# An antibody Fv against a DUF1579 domain-containing protein

The target is a DUF1579 domain-containing protein from the Bacteroidota/Chlorobiota group. All structures and binding outcomes described here come from computational prediction, and none has been measured.

Target sequence: MKKIFLLTVFMVAYSVNLQAQGASKEEMMKSWQAYMTPGEVHKMLNKYNGVWSEEVTMWMDPSAPPTKSKAKASNRMIFGGRYQESKHVGTMDGKLFEGMSILGYDNAKKMFQSTWIDNMGTGIMYMEGTWDEASKTIHFKGTCVNPSNGQDMMVREEYMIIDNNNHKLAMYMTMPGQPEMKSMEIMLKRMGKMPSKK

Starting design: VH: EVKLVESGGGLVKPGGSLKLSCTASGITISEYGFSWVRQIPEKRLEWVASINSQGNTFYPDSVKGRFTISRDNVRNILYLQMSSLRSEDTALYYCARGFYFDYWGQGTLVTVSS VL: DIVMTQAAFSNPVTLGTSASISCRSTKSLVNFFGKLMLYWYLQKPGQSPQLLIYQGTKRFSGVPDRFSSSGSGTDFTLRISRVEAEDVGVYYCAQSVQFPLTFGGGTKLEIK

Residues are numbered sequentially along each chain. Antibody residues are marked VH or VL, and all others belong to the target.

The heavy chain sits on the target loop running from Asp61 to Pro65, where VH Gly33, Ser53, Phe99 and Tyr100 form hydrogen bonds. CDR-H2 also reaches a second segment, from Pro179 to Lys182. In the light chain, VL Phe32 rests on Cys144, Met153 and Met173, VL Phe33 lies against Met58 and Met60, and VL Lys35 forms a salt bridge with Asp93. Each variant is compared with the parent sequence, meaning the best design so far.

## 1. VH G33V, VH F58M and VL F99Y

VH Gly33 shares a backbone hydrogen bond with Ser63, VH Phe58 rests on Pro179 and Met181, and VL Phe99 on Gln178. These mutations are predicted to weaken the interaction greatly. No reliable binding pose emerges. Valine may crowd the close backbone approach at VH 33, but the three effects cannot be separated.

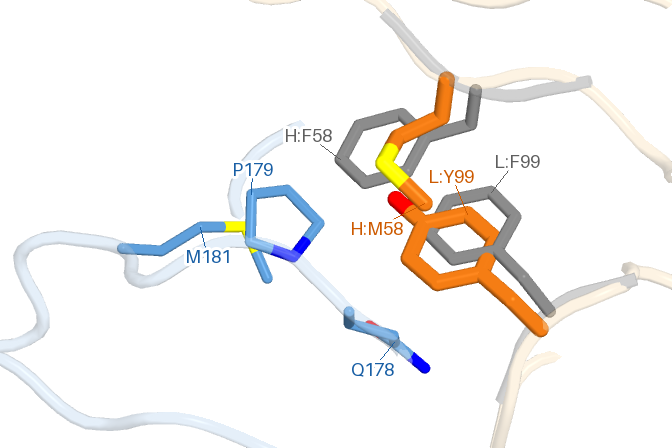
VH F58M and VL F99Y near Gln178, Pro179 and Met181, laid onto the parent's pose, with old side chains gray, new ones orange and target residues blue. Throughout, dashed lines are the polar contacts of just the one model drawn; the text goes by what most predictions agree on, which may be fewer bonds.

## 2. VH Y32R and VL F32L

VH Tyr32 lies against Pro65, and VL Phe32 covers Cys144, Met153 and Met173. The variant's predicted affinity is far lower than the parent's. Its position on the target is unresolved. Both mutations remove an aromatic ring from a nonpolar surface, so either could be responsible.

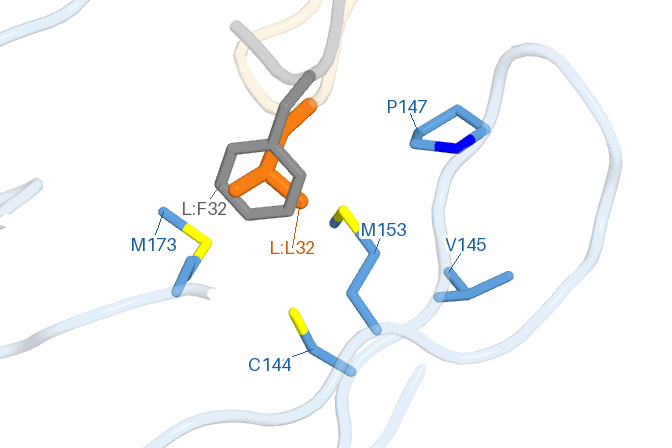
VL F32L with Cys144, Met153 and Met173.

## 3. VH Y32W and VL F33Y

VH Tyr32 contacts Pro65, while VL Phe33 contacts Met58 and Met60. The binder with these mutations is predicted to outbind the parent. VH Trp32 spans Ala64 as well as Pro65, and VL Tyr33 keeps Met60 but leaves Met58. VH Tyr100 loses its hold on Ser63 and Ala64. The broader indole plausibly covers the loop better, although neither mutation is tested alone. Both enter the parent sequence.

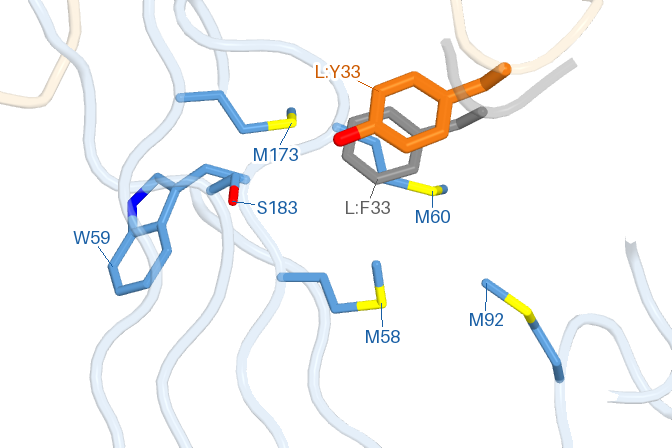
VL F33Y with Met58, Trp59 and Met60.

## 4. VH E31K, VH N52T and VL Q98F

VH Glu31 grazes Ala64 and Pro65, VH Asn52 rests on Pro62, and VL Gln98 only brushes Gln178. One would expect this variant to bind about as tightly as the parent. Each new residue keeps its predecessor's contacts. Small gains at Ala64 and Met181 accompany lost packing at Pro179 and Lys182. VH 31 and VL 98 seem peripheral enough to absorb these changes, and the parent is retained.

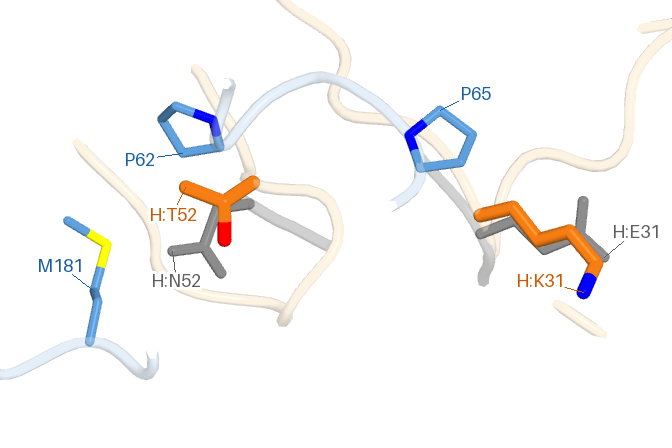
VH N52T and VH E31K beside Pro62 and Pro65.

## 5. VH S53M, VH F99T and VL Y33H

VH Ser53 hydrogen-bonds to the Pro62 backbone, VH Phe99 covers Pro62 and Ser63, and VL Tyr33 meets Met60. With these mutations in place, predicted binding is much weaker. VH Met53 gives up the side-chain hydrogen bond but reaches Ala64, Pro65 and Pro66. VH Thr99 bonds to Asp61 and Ser63 while leaving Pro62, and VL His33 stays on Met60. The new polar contacts may be poor compensation for an aromatic ring against proline.

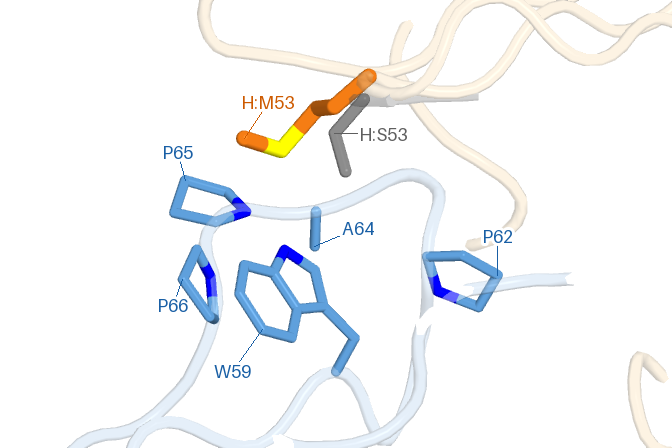
VH S53M with Pro62, Ala64, Pro65 and Pro66.

## 6. VH F58V, VH Y100V and VL V30R

VH Phe58 rests on Pro179, VH Tyr100 skims Asp61, Ser63 and Ala64, and the VL Val30 backbone bonds to Ser148. The mutations are predicted to leave the interaction essentially unchanged. VH Val58 still meets Pro179, suggesting that a ring is unnecessary there. VH Val100 has no persistent contact and VL Arg30 loses the Ser148 bond, while VH Ser53 gains one to the Ala64 backbone. The parent stands.

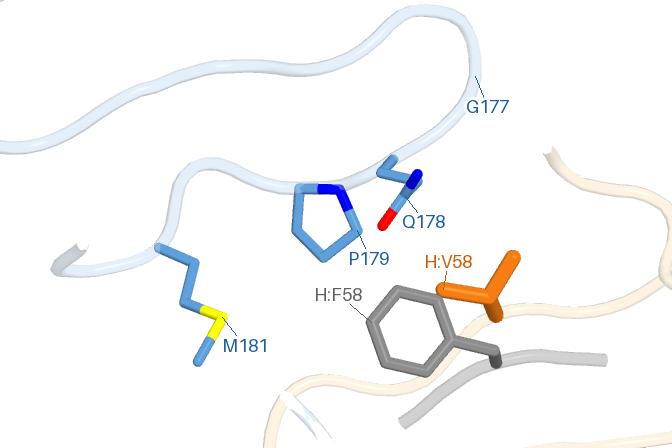
VH F58V with Gln178, Pro179 and Met181.

## 7. VH E31M, VH W32S and VL Y33M

VH Glu31 lies at the edge of Ala64 and Pro65, VH Trp32 covers them, and VL Tyr33 contacts Met60. Computed affinity falls far below the parent's. The variant has no dependable pose. Since two of these mutations undo the aromatic side chains introduced in variant 3, lost packing is a likely cause.

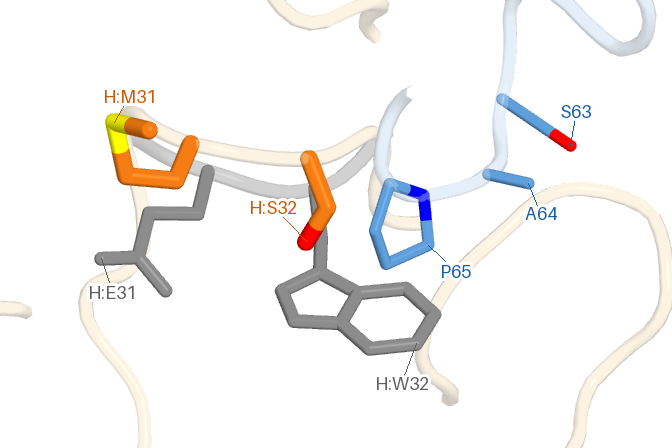
VH W32S and VH E31M near Ser63, Ala64 and Pro65.

## 8. VH G33S, VH F99N and VL N31L

VH Gly33 and VH Phe99 both bond through their backbones to Ser63, and VL Asn31 grazes Ser148. This binder is predicted to underperform the parent by a wide margin. No convincing complex forms in the model. As in variant 1, a side chain at VH 33 may obstruct the loop, though the loss of the VH Phe99 ring could matter as much.

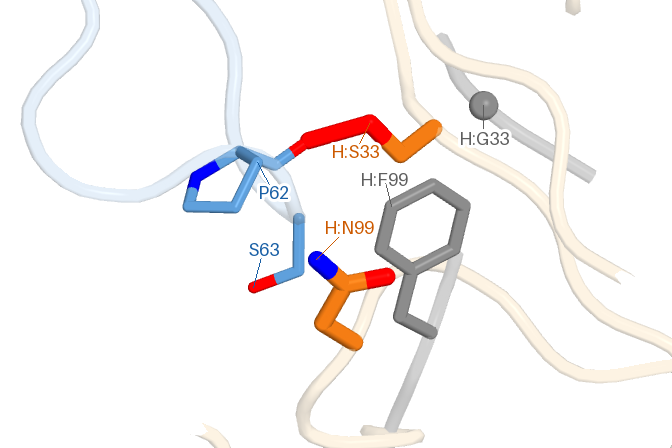
VH F99N and VH G33S with Pro62 and Ser63.

## 9. VH S53E, VL V30G and VL F32L

VH Ser53 bonds to Pro62 and VL Val30 to Ser148, while VL Phe32 now covers Asn146 and Pro147 as well as its original patch. One would expect much weaker binding from this variant. Its placement is uncertain. VL F32L recurs from variant 2, suggesting that leucine cannot cover this broad surface. Glutamate may also sit badly beside the Pro62 carbonyl, and glycine may loosen CDR-L1.

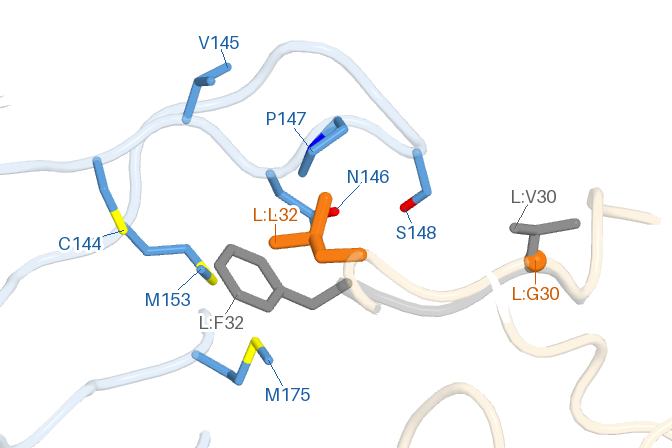
VL F32L and VL V30G near Cys144, Pro147, Ser148 and Met153, laid onto the parent's pose.

## 10. VH G98H and VL N31F

VH Gly98 makes only slight contact with Ser63, as VL Asn31 does with Ser148. With both mutations, predicted binding is weaker than the parent's. VH His98 bonds to Asp61 and Ser63 and lies against Ala64. VL Phe31 reaches Met175 and VL Tyr33 gains Met120, but VL Phe32 slips off Cys144. That shift may outweigh the gains, although the contacts give no clear explanation.

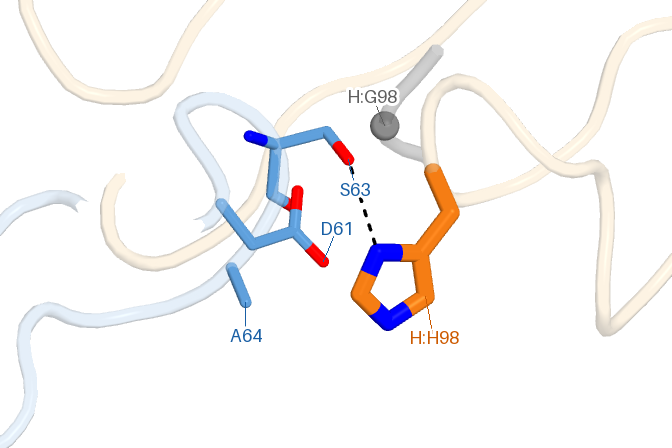
VH G98H with Asp61, Ser63 and Ala64.

## 11. VH N52S and VH S53A

VH Asn52 rests on Pro62, and VH Ser53 bonds to it through both backbone and side chain. The predicted interaction is about as strong as before. VH Ser52 still contacts Pro62, and VH Ala53 keeps the backbone bond. VH Phe58 gains Met181 and VH Tyr100 bonds to Asp61. The hydroxyl at VH 53 thus appears dispensable in this setting, but the parent is kept.

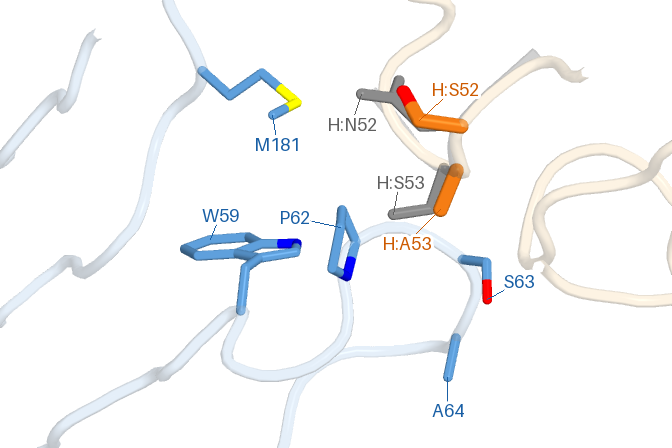
VH S53A and VH N52S with Trp59, Pro62 and Ala64.

## 12. VH F58Y, VH Y100L and VL F99W

VH Phe58 and VL Phe99 lie against Pro179 and Gln178 respectively, and VH Tyr100 skims the Asp61 loop. The variant's modelled affinity is far lower. VH Tyr58 and VL Trp99 keep the same partners, while VH Leu100 loses steady contact, a loss tolerated in variant 6. The contacts do not explain the drop, though larger rings may crowd Gln178 and Pro179.

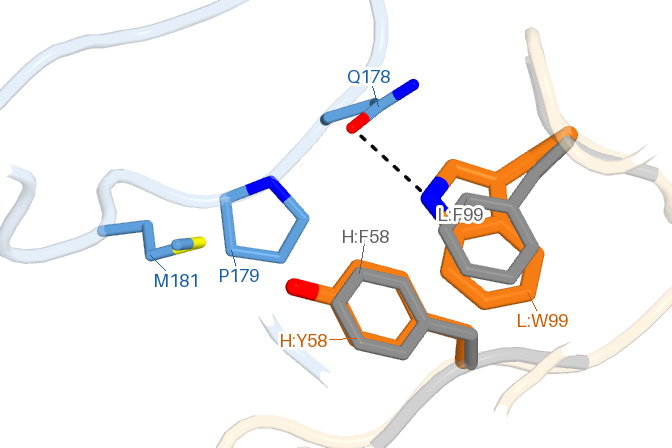
VH F58Y and VL F99W with Gln178, Pro179 and Met181.

## 13. VH W32M, VH F99T and VL Y33T

The three original rings cover Ala64 and Pro65, Pro62 and Ser63, and Met60, in that order. The binder with these mutations is predicted to fall well short of the parent. It adopts no trustworthy pose. Simultaneous loss of aromatic packing along this target loop is the probable reason, with no single mutation identifiable as the cause.

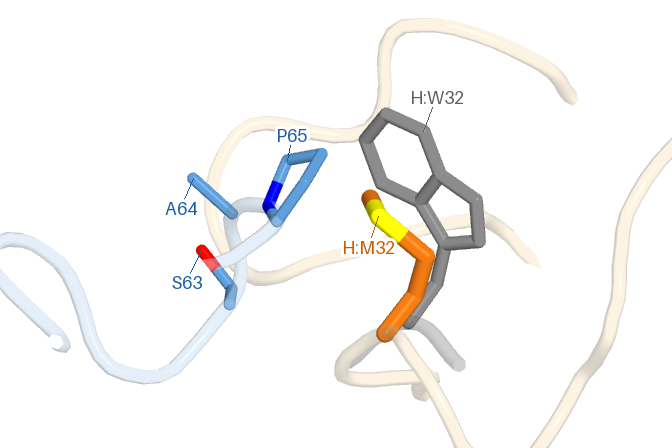
VH W32M with Ser63, Ala64 and Pro65.

## 14. VH S53G, VL Q98R and VL F99Y

VH Ser53 bonds to Pro62, while VL Gln98 brushes Gln178 and VL Phe99 rests on it. One would expect this variant to bind more weakly. VH Gly53 keeps only the backbone bond, VL Arg98 has no lasting contact, and VL Tyr99 remains on Gln178. Since alanine is tolerated at VH 53, the missing hydroxyl is an unlikely explanation. Glycine's flexibility or the larger side chain at VL 99 may contribute.

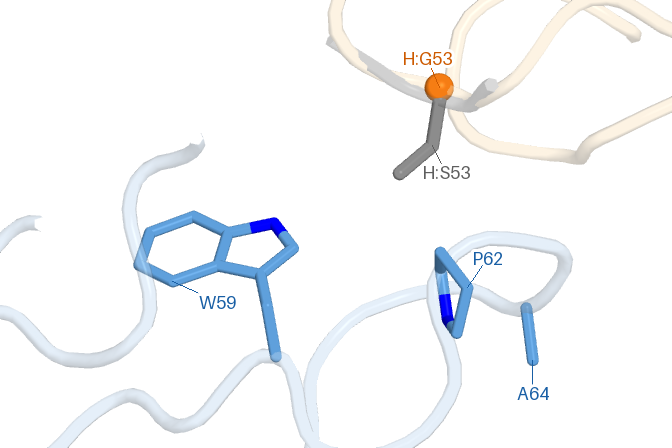
VH S53G with Trp59, Pro62 and Ala64.

## 15. VH F58V, VH G98M and VL N31D

VH Phe58 rests on Pro179, while VH Gly98 and VL Asn31 just reach Ser63 and Ser148. With these mutations in place, predicted binding is stronger. VH Val58 keeps Pro179, VH Met98 settles against Ser63 and Ala64, and VL Asp31 brushes Asn146 and Ser148. VH Gln54 gains Met181, VH Ser53 bonds to the Ala64 backbone, and VH Tyr100 to Asp61. Flexible methionine may fill the space beside the loop more comfortably than histidine, but the credit cannot be assigned. All three enter the parent sequence.

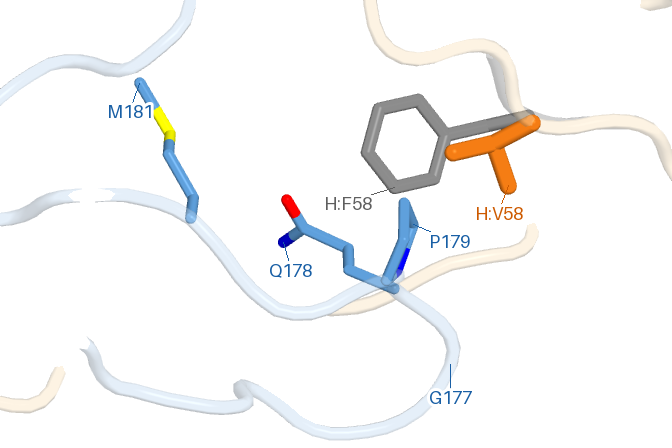
VH F58V with Gly177, Gln178, Pro179 and Met181.

## 16. VH E31K and VH F99K

VH Glu31 grazes Ala64 and Pro65, while VH Phe99 covers Pro62 and Ser63 and bonds to the latter. The pair is predicted to weaken the interaction sharply. VH Lys31 remains peripheral, and VH Lys99 only skims Asp61, Ser63 and Ala64. VH Met98 loses Ala64, and VH Tyr100 its bond to Asp61. Because VH E31K is tolerated in variant 4, loss of the phenylalanine is the likelier cause.

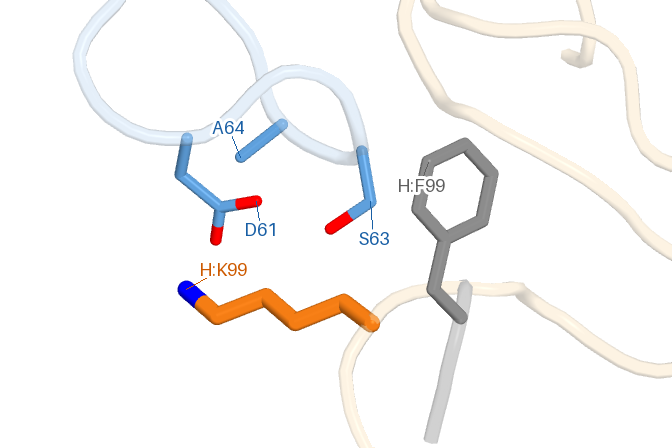
VH F99K with Asp61, Ser63 and Ala64, the parent laid onto the variant's pose.

## The resulting design

Variant 15 is the best overall, carrying VH Y32W, F58V and G98M with VL N31D and F33Y. It is predicted to bind far better than the starting design, with moderate confidence in the modelled interface.

Final sequence: VH: EVKLVESGGGLVKPGGSLKLSCTASGITISEWGFSWVRQIPEKRLEWVASINSQGNTVYPDSVKGRFTISRDNVRNILYLQMSSLRSEDTALYYCARMFYFDYWGQGTLVTVSS VL: DIVMTQAAFSNPVTLGTSASISCRSTKSLVDFYGKLMLYWYLQKPGQSPQLLIYQGTKRFSGVPDRFSSSGSGTDFTLRISRVEAEDVGVYYCAQSVQFPLTFGGGTKLEIK

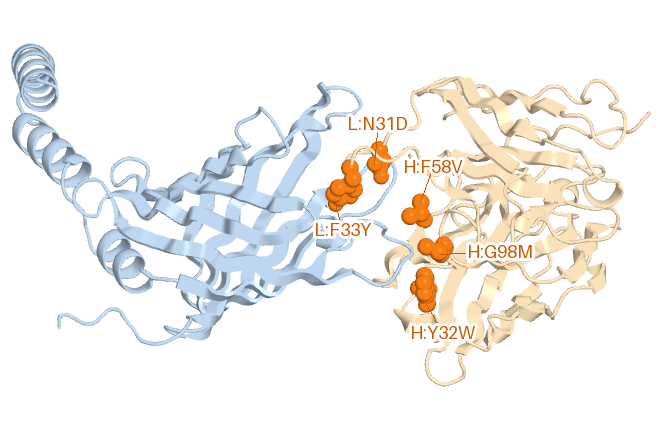
The whole final complex, with the target pale blue, the binder pale orange and side chains that differ from the start as orange spheres.

## What the target wants from a binder

The predictions favor a close fit around the target loop from Met60 to Pro65. Backbone hydrogen bonds come from VH Gly33, Ser53 and Phe99, and aromatic packing from VH Trp32, VH Phe99 and VL Tyr33, with VH Met98 alongside. Serine or alanine suits VH 53, and VH 52 accepts small polar residues.

The patch around Cys144, Met153 and Met173 favors phenylalanine at VL 32. At Gln178 and Pro179, the predictions favor phenylalanine at VL 99 and accept compact valine at VH 58.

The changes to avoid are a side chain at VH 33, long residues at VH 53, larger rings at VL 99, and removal of the aromatic rings at VH 32, VH 99, VL 32 or VL 33. These cautions are inferences from combined mutations. Added hydrogen bonds or contacts do not by themselves ensure better predicted binding.